# Notes on a minibinder for GreA

A phenylalanine sits among the charged side chains of a helix in GreA, a bacterial transcription elongation factor and the target of this 94-residue minibinder. Every structure and binding outcome here comes from computation, not experiment.

Target sequence: MNTKFPITAKGFEKLEHELKHLKHVERKKISADIAEAREHGDLSENAEYEAAREKQAFIEGRIKELEDMTARAEIIDIGKLSGDNIKFGATVTLIDDDTEEEVTYIIVGEYEADITRKRVSIASPIAKALIGKSVGDFVEVTTPKGSKSYEVVTVEYKELEL

Starting binder: SDEGLDPEEKLLKMIEEMKEMADELDVEIDVKGERAAKDMMNLLKFKRQDIMMSDDDDEVKAEKLEKLKPLMEVLKKYLLILADMFQDEDDDNQ

This is the structural model for those sequences.
Amino acid sequence: MNTKFPITAKGFEKLEHELKHLKHVERKKISADIAEAREHGDLSENAEYEAAREKQAFIEGRIKELEDMTARAEIIDIGKLSGDNIKFGATVTLIDDDTEEEVTYIIVGEYEADITRKRVSIASPIAKALIGKSVGDFVEVTTPKGSKSYEVVTVEYKELEL
Amino acid sequence: SDEGLDPEEKLLKMIEEMKEMADELDVEIDVKGERAAKDMMNLLKFKRQDIMMSDDDDEVKAEKLEKLKPLMEVLKKYLLILADMFQDEDDDNQ
């Protein structure tokens, strides 16, 4: 599978930092914990060993995931983007057709997603519905409870605070 | 009604609930997206193991475990809602 993974330069830097930490710190630490658990010799050691093996699997799985993201990464410079059409990195203000309230979403890569900062993954249903639209367009998004409609009010490209 | 902003507002409320519970356990909550939330669930499982293996007396361990349990339950519900709301339901097959 050759699915590209879009990411900002700042997001990629954080991804690389996390991957380095996992490989050079967490992986070594859990290997030592496993060796120590083996040297104990009772029922408590068996539970300790199994817990350490589960944590090792978690660490290795996360390393593999981040390595896949790194290999597929497409670094996008948001600072060079502009216009009223919605692309990766856009900050989009919408009007909810039902409530008439404004909502804001920032379209980013999966690694950079953060619901508390209104950052949604480009792969999310809301982002997929928004990509390619422009100011003034109406957008319909499928949710678990049905369709929801928005009007695109503004599109802006600005640096992210990650 | 719960069909407008209810899922997103519910998730934000759950984040605040988890932060309050985590403060009592001296745990920092990071559930910014589905990936972070899945990682947090695993980190809480490891925290539970650390509590059980600690040098604390039995009463302190029991108190910490009693506080951790509802935190893990809220996070589990959060993950289900997040997956329904912000995940691409049909993209796993690419």
């Amino acid at each position: 599978m050759n699915t590209k993974f879009p990411i900002t330069a700042k997001g990629f830097e954080k991804l690389e930092h996390e991957l380095k930490h996992l490989k050079h710190v967490e992986r070594k630490k859990i290997s030592a914990d496993i060796a120590e658990a083996r040297e104990h010799g009772d029922l408590s050691e068996n539970a300790e060993y199994e817990a350490a093996r589960e944590k090792q699997a978690f660490i290795e799985g996360r390393i593999k995931e981040l390595e896949d993201m790194t290999a597929r990464a497409e670094i996008i410079d948001i600072g060079k983007l502009s216009g009223d059409n919605i692309k990766f990195g856009a900050t989009v203000t919408l009007i909810d057709d039902d409530t008439e309230e404004e909502v804001t979403y920032i379209i980013v890569g999966e690694y950079e997603a953060d619901i508390t900062r209104k950052r949604v993954s480009i792969a999310s249903p809301i982002a997929k519905a928004l990509i390619g639209k422009s100011v003034g367009d109406f957008v319909e998004v499928t949710t678990p409870k049905g369709s929801k409609s928005y009007e695109v009010v503004t599109v802006e490209y600005k640096e992210l605070e990650l | 009604s719960d069909e407008g902003l209810d899922p997103e507002e519910k998730l934000l409320k759950m984040i605040e609930e988890m932060k309050e519970m985590a403060d009592e356990l001296d745990v920092e909550i990071d559930v910014k997206g589905e990936r972070a939330a899945k990682d947090m669930m695993n980190l809480l499982k490891f925290k539970r193991q650390d509590i059980m293996m600690s040098d604390d007396d039995d009463e302190v361990k029991a108190e910490k475990l009693e506080k951790l349990k509802p935190l893990m339950e809220v996070l589990k519900k959060y993950l289900l809602i997040l997956a329904d709301m912000f995940q691409d339901e049909d993209d796993d097959n690419q």

That phenylalanine is target Phe58, and the binder's second helix lies against it. The binder's first helix and a loop meet the target loop around Ile115. All mutations are in the binder, and each design is compared with the working design, the best so far.

## Design 1: Met33, Glu46, Gln86

With methionine in place of Gly33, glutamate in place of Phe46 and glutamine in place of Phe86, the complex is predicted to form less readily. No reliable pose emerges. Phe46, on the second helix, had rested against target Glu54, Lys55 and Phe58, while the other two only grazed the target. Losing that ring is a plausible cause, though not isolated here.

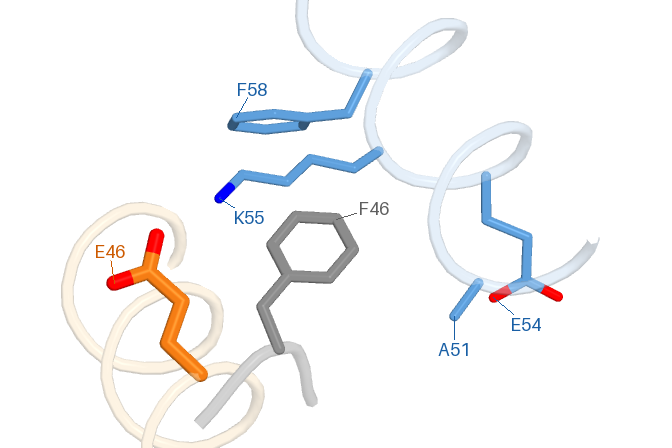
Glutamate (orange) in place of Phe46 (gray), laid onto the earlier pose, with target Ala51, Glu54, Lys55 and Phe58 (blue). These views use one predicted model apiece and draw its polar contacts as dashes; the text follows the consensus of the predictions, so the two can differ.

## Design 2: Met5, Phe8

In a word, the prediction for methionine in place of Leu5 and phenylalanine in place of Glu8 is neutral. On the first helix, Phe8 trades a hydrogen bond to target Tyr105 for packing against Tyr105 and Lys118, perhaps an even exchange. Met5 only brushes target Lys145. Neither is kept.

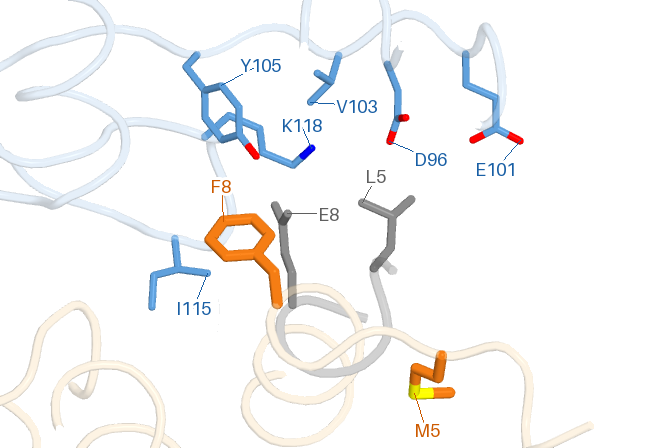
Phenylalanine in place of Glu8 and methionine in place of Leu5, with target Tyr105, Ile115 and Lys118.

## Design 3: Ser35, Trp46

With serine in place of Arg35 and tryptophan in place of Phe46, the binder is predicted to underperform the working design. Serine cannot reproduce Arg35's salt bridge to target Glu65, and tryptophan may fit poorly beside target Phe58. Without a trustworthy pose, both explanations remain guesses.

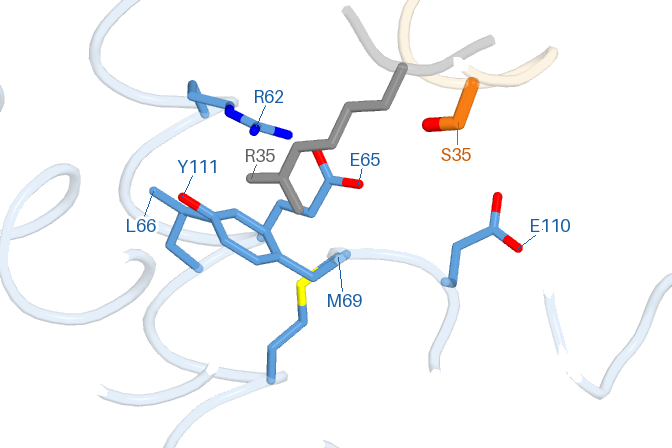
Serine in place of Arg35, with target Arg62, Glu65 and Tyr111.

## Design 4: Asn33

Asparagine in place of Gly33 is predicted to make a far stronger binder. The loop glycine scarcely reaches target Ala113, whereas asparagine packs against it and hydrogen-bonds to its backbone. The short amide side chain probably fastens the two loops together. This becomes the working design.

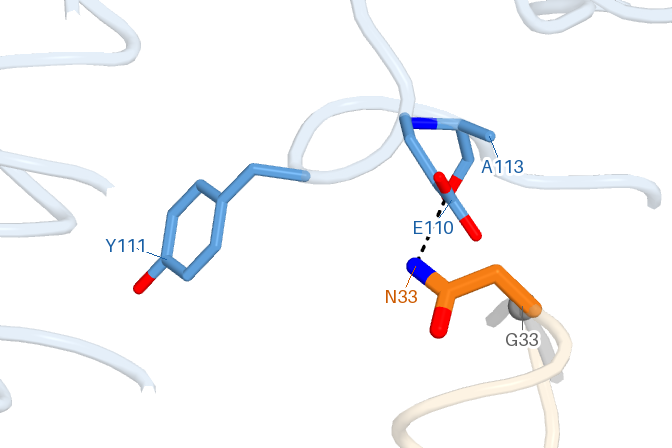
Asparagine in place of Gly33, with target Glu110, Tyr111 and Ala113.

## Design 5: His86

Histidine in place of Phe86 is expected to leave binding as is. In this pose the third-helix phenylalanine only skims target Pro125, so little seems lost when histidine makes no lasting contact. Phe86 stays.

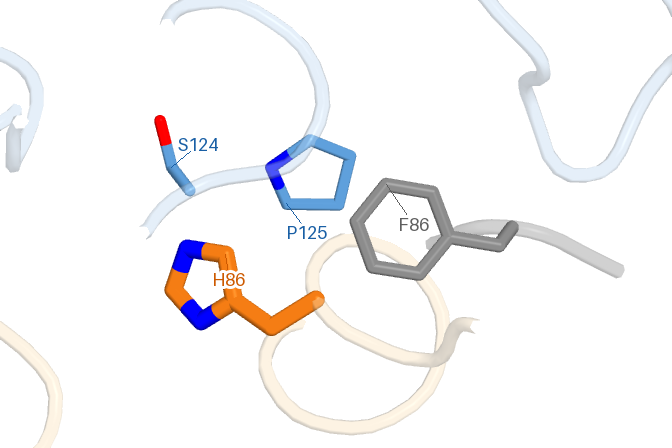
Histidine in place of Phe86, the old binder laid onto the new pose, with target Ser124 and Pro125.

## Design 6: Lys8

With lysine in place of Glu8, predicted binding is reduced. Packing against target Ile115 survives, but the hydrogen bond to target Tyr105 and salt bridge to target Lys118 disappear. Since phenylalanine was tolerated here, the trouble may be a positive charge near Lys118 with no new packing to compensate.

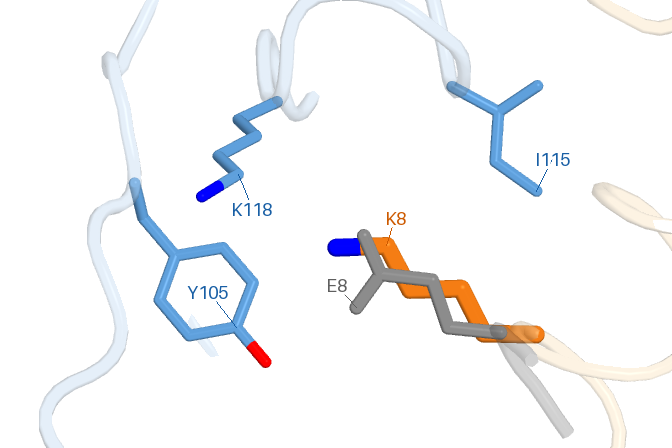
Lysine in place of Glu8, with target Tyr105, Ile115 and Lys118.

## Design 7: Tyr46, Ile86, Ile87

If the binder takes tyrosine in place of Phe46 and isoleucine in place of both Phe86 and Gln87, the complex is predicted to form far less readily. Tyr46 keeps the old packing and hydrogen-bonds to the backbone of target Glu54, while binder Gln49 loses its hydrogen bond to that residue. Both isoleucines merely graze the target. These contacts do not explain so large a drop.

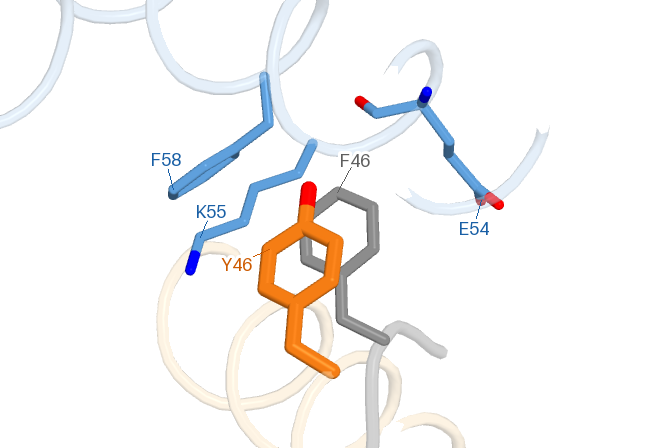
Tyrosine in place of Phe46, with target Glu54, Lys55 and Phe58.

## Design 8: Ile46

The computed verdict on isoleucine in place of Phe46 is much worse. Isoleucine retains target Lys55 but loses Glu54 and Phe58, and new packing of binder Leu43 against Phe58 does not rescue it. Hydrophobicity alone seems insufficient: a flat ring can span all three target residues, which this shorter, branched side chain does not.

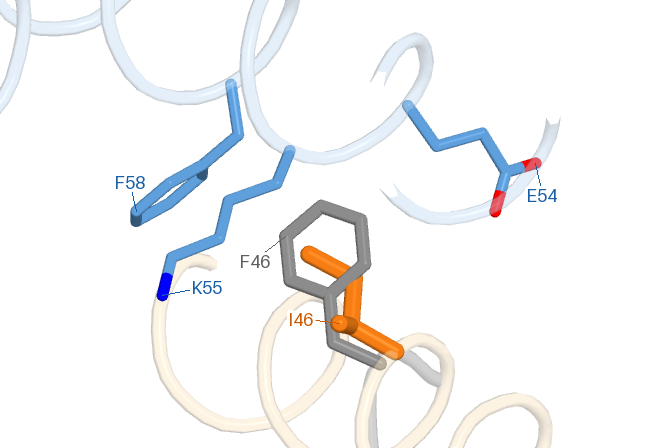
Isoleucine in place of Phe46, with target Glu54, Lys55 and Phe58.

## Design 9: Trp39, Asp46, Phe89

With tryptophan in place of Asp39, aspartate in place of Phe46 and phenylalanine in place of Glu89, the modelled binder falls far short of the working design. It finds no dependable pose. The mutations remove Asp39's salt bridge to target Arg62, the Phe46 ring and a glutamate that lay against target Pro144, so the blame cannot be apportioned.

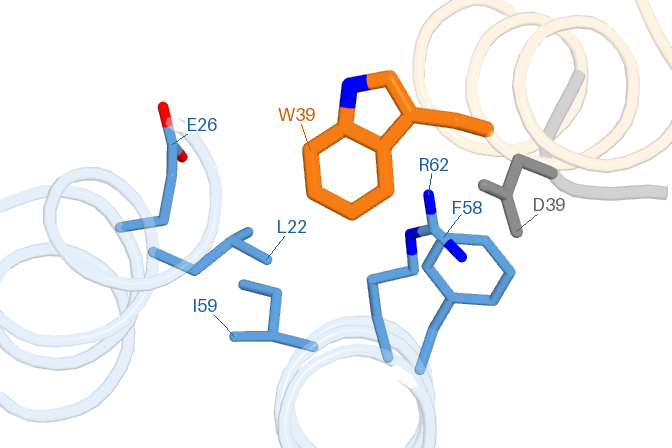
Tryptophan in place of Asp39, with target Phe58, Ile59 and Arg62.

## Design 10: Asp3, Leu88

Aspartate in place of Glu3 and leucine in place of Asp88 are predicted to give an equally good binder. Loop position 3 has no stable contact either way. Leu88 gains packing against target Pro144, possibly offset by binder Glu8 losing its hydrogen bond to target Tyr105. Neither mutation is kept.

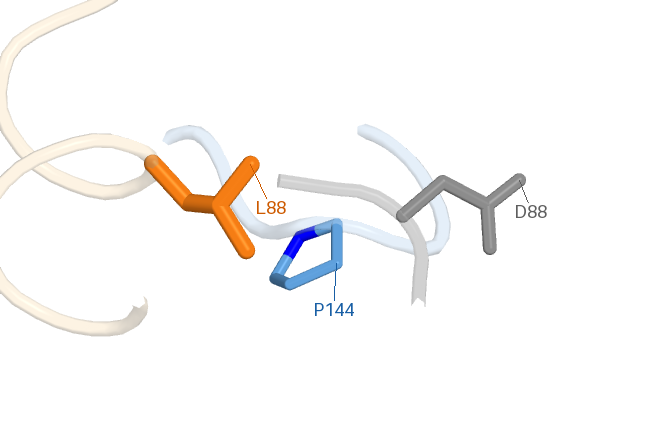
Leucine in place of Asp88, the old binder laid onto the new pose, with target Pro144.

## Design 11: Leu46, Ala86, Ala89

Leucine in place of Phe46, with alanine in place of both Phe86 and Glu89, is expected to weaken binding sharply. Leu46 reaches target Glu54 and Lys55 but misses Phe58. Ala86 makes no lasting contact, and position 89 moves from target Pro144 to Pro125. The lost ring-to-ring contact echoes design 8, though the alanines may contribute.

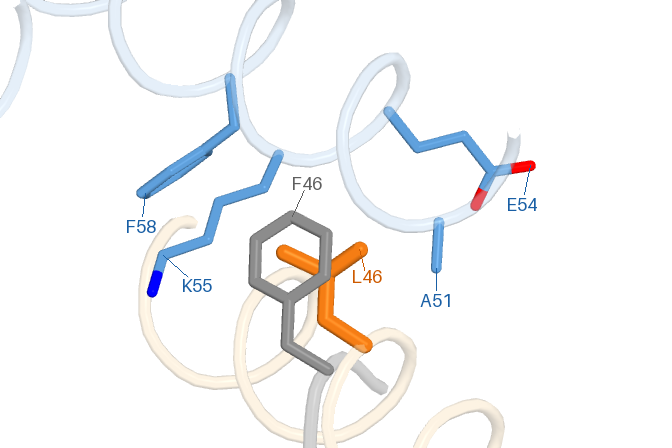
Leucine in place of Phe46, with target Ala51, Glu54, Lys55 and Phe58.

## Design 12: Thr42, Gly87

With threonine in place of Asn42 and glycine in place of Gln87, predicted binding is enhanced. Position 42 still lies against target Phe58, and Gly87 touches the target only lightly, but the pose shifts. Binder Asp84 now hydrogen-bonds to target Thr143, and binder Met85 pairs backbone to backbone with target Ile126, while binder Leu11 and Leu12 leave target Ile115.

Glycine's flexibility may let the end of the third helix settle, although its effect cannot be separated from threonine's. Both mutations join the working design.

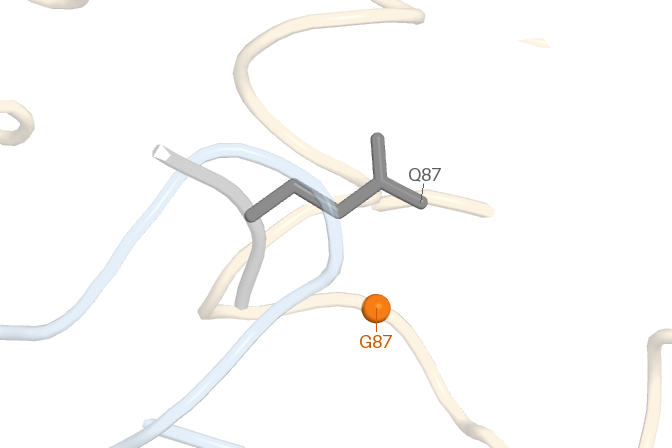
Glycine in place of Gln87, the old binder laid onto the new pose, with no target residue near enough to draw.

## Design 13: Phe32, Ile78

With phenylalanine in place of Lys32 and isoleucine in place of Tyr78, the binder is predicted to underperform the working design. In the loop, Phe32 keeps the backbone hydrogen bond to target Ile115 and adds packing against target Thr116. On the third helix, Ile78 loses only a faint contact with Ile115. The contacts offer no clear cause.

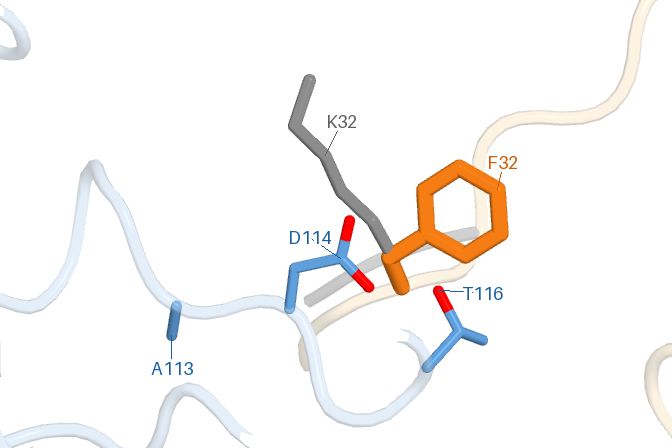
Phenylalanine in place of Lys32, with target Ala113, Asp114 and Thr116.

## Design 14: Glu32, Val43, Leu87

Glutamate in place of Lys32, valine in place of Leu43 and leucine in place of Gly87 leave a far weaker predicted binder. Glu32 brings negative charge beside target Asp114, and the shorter Val43 no longer reaches target Phe58. Leu87 finds no partner, and the pose shifts, breaking the hydrogen bonds to target Thr143 and Ile126. Any of these could contribute.

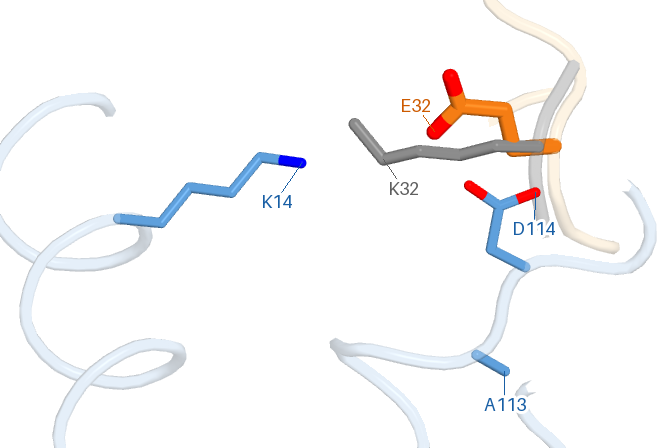
Glutamate in place of Lys32, with target Lys14, Ala113 and Asp114.

## Design 15: Thr33, Ser39, Ser50

Threonine in place of Asn33, with serine in place of both Asp39 and Asp50, is expected to weaken binding greatly. Thr33 still touches target Ala113 but lacks the hydrogen bond to its backbone. The serines forfeit the second helix's salt bridges to target Arg62 and Lys55, respectively. Small hydroxyl side chains apparently cannot replace this set of polar links.

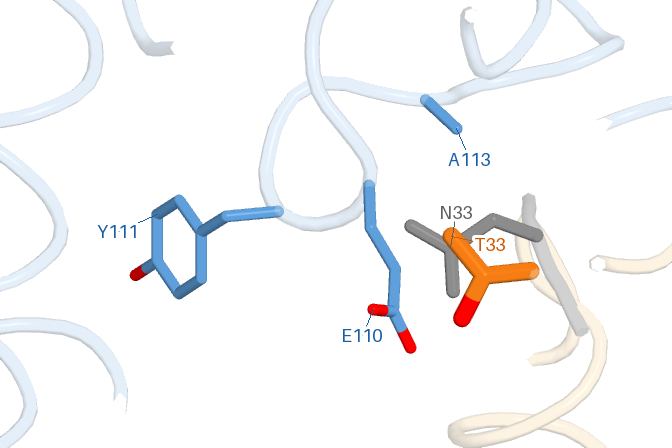
Threonine in place of Asn33, with target Glu110, Tyr111 and Ala113.

## Design 16: Ile32, Tyr39, Arg82

With isoleucine in place of Lys32, tyrosine in place of Asp39 and arginine in place of Leu82, computed binding is greatly reduced. Ile32 loses the backbone hydrogen bond to target Ile115, Tyr39 meets target Arg62 without a salt bridge, and Arg82 makes no lasting contact. The pose shifts and the bonds to target Thr143 and Ile126 vanish, suggesting damage at several points.

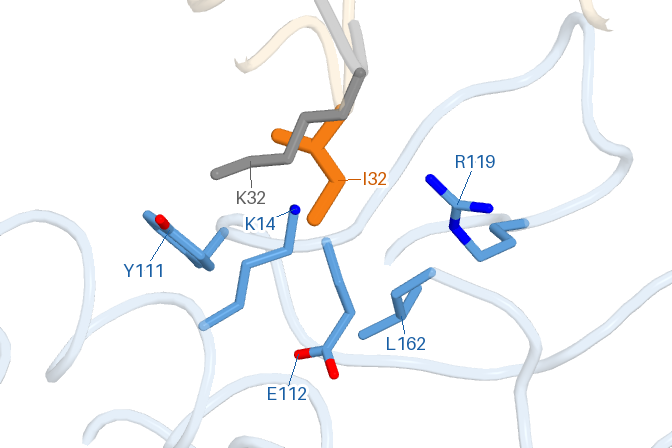
Isoleucine in place of Lys32, the old binder laid onto the new pose, with target Lys14, Tyr111, Glu112 and Arg119.

## Design 17: Val8, Tyr82, Arg88

If the binder takes valine in place of Glu8, tyrosine in place of Leu82 and arginine in place of Asp88, the complex is predicted to form more readily. Val8 gives up the salt bridge to target Lys118 and packs against target Tyr105 and Ile115. Tyr82 rests on Ile115, which leucine hardly reached. Arg88 loses a hydrogen bond to target Ser121 but removes a negative charge beside target Glu110.

Fuller hydrophobic packing and less repulsion at position 88 are both plausible reasons. All three mutations are carried forward.

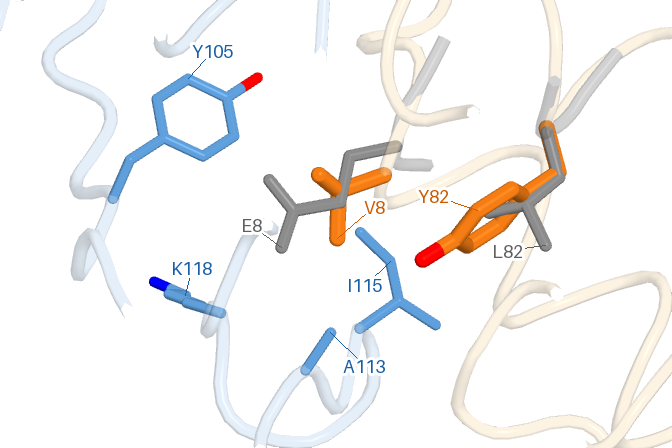
Valine in place of Glu8 and tyrosine in place of Leu82, with target Tyr105, Ala113, Ile115 and Lys118.

## Design 18: Thr81, Asp89

In a word, the prediction for threonine in place of Ile81 and aspartate in place of Glu89 is neutral. Asp89 preserves glutamate's contacts, including the salt bridge to target Lys128, and Thr81 loses only a glancing touch on target Lys145. A new salt bridge from binder Arg88 to target Glu110 brings no evident net gain. Neither mutation is kept.

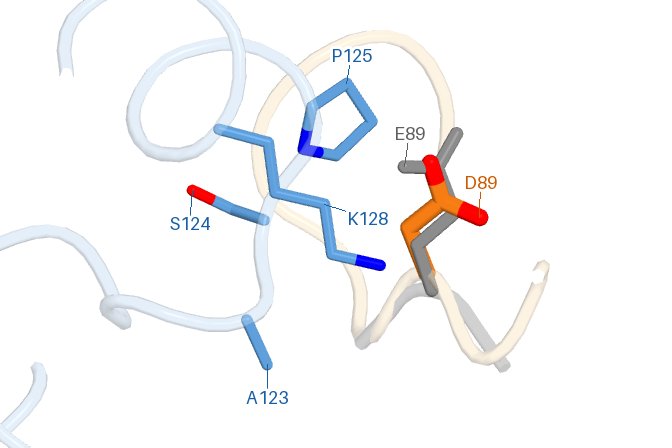
Aspartate in place of Glu89, with target Ala123, Ser124, Pro125 and Lys128.

## What GreA wants from a binder

Design 17 is the best overall, with a confidently modelled interface and far better predicted binding than the start. It carries Val8, Asn33, Thr42, Tyr82, Gly87 and Arg88.

Final binder: SDEGLDPVEKLLKMIEEMKEMADELDVEIDVKNERAAKDMMTLLKFKRQDIMMSDDDDEVKAEKLEKLKPLMEVLKKYLLIYADMFGREDDDNQ

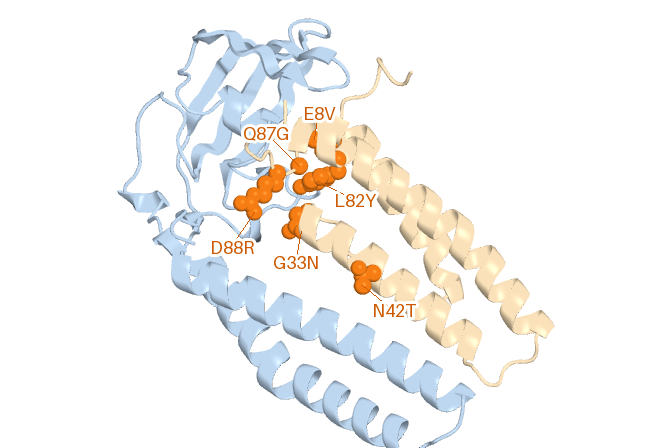
The final complex, target pale blue and binder pale orange, with side chains that differ from the start as orange spheres.

Along the target helix, the predictions favor phenylalanine at binder position 46, spanning target Glu54, Lys55 and Phe58. Every design that replaces it fares worse, though only isoleucine is tested alone. Flanking aspartates at 39 and 50 pair with target Arg62 and Lys55.

At the target loop, the clearest predicted gain is asparagine at binder position 33, bonded to the backbone of target Ala113. Combined mutations also support keeping binder Lys32 and packing Val8 and Tyr82 around target Ile115. Near the binder's tail, glycine at 87 accompanies a pose with hydrogen bonds to target Thr143 and Ile126, and either acidic residue at 89 can pair with target Lys128. Binder Phe86, peripheral early on, ends up against target Tyr105, Ile115, Val120 and Ile126, so its earlier tolerance may no longer hold.

The predictions argue against an aliphatic side chain at binder position 46 and lysine at 8. Less directly, they also disfavor an acid beside target Asp114 and the loss of the salt bridges from binder positions 39 and 50.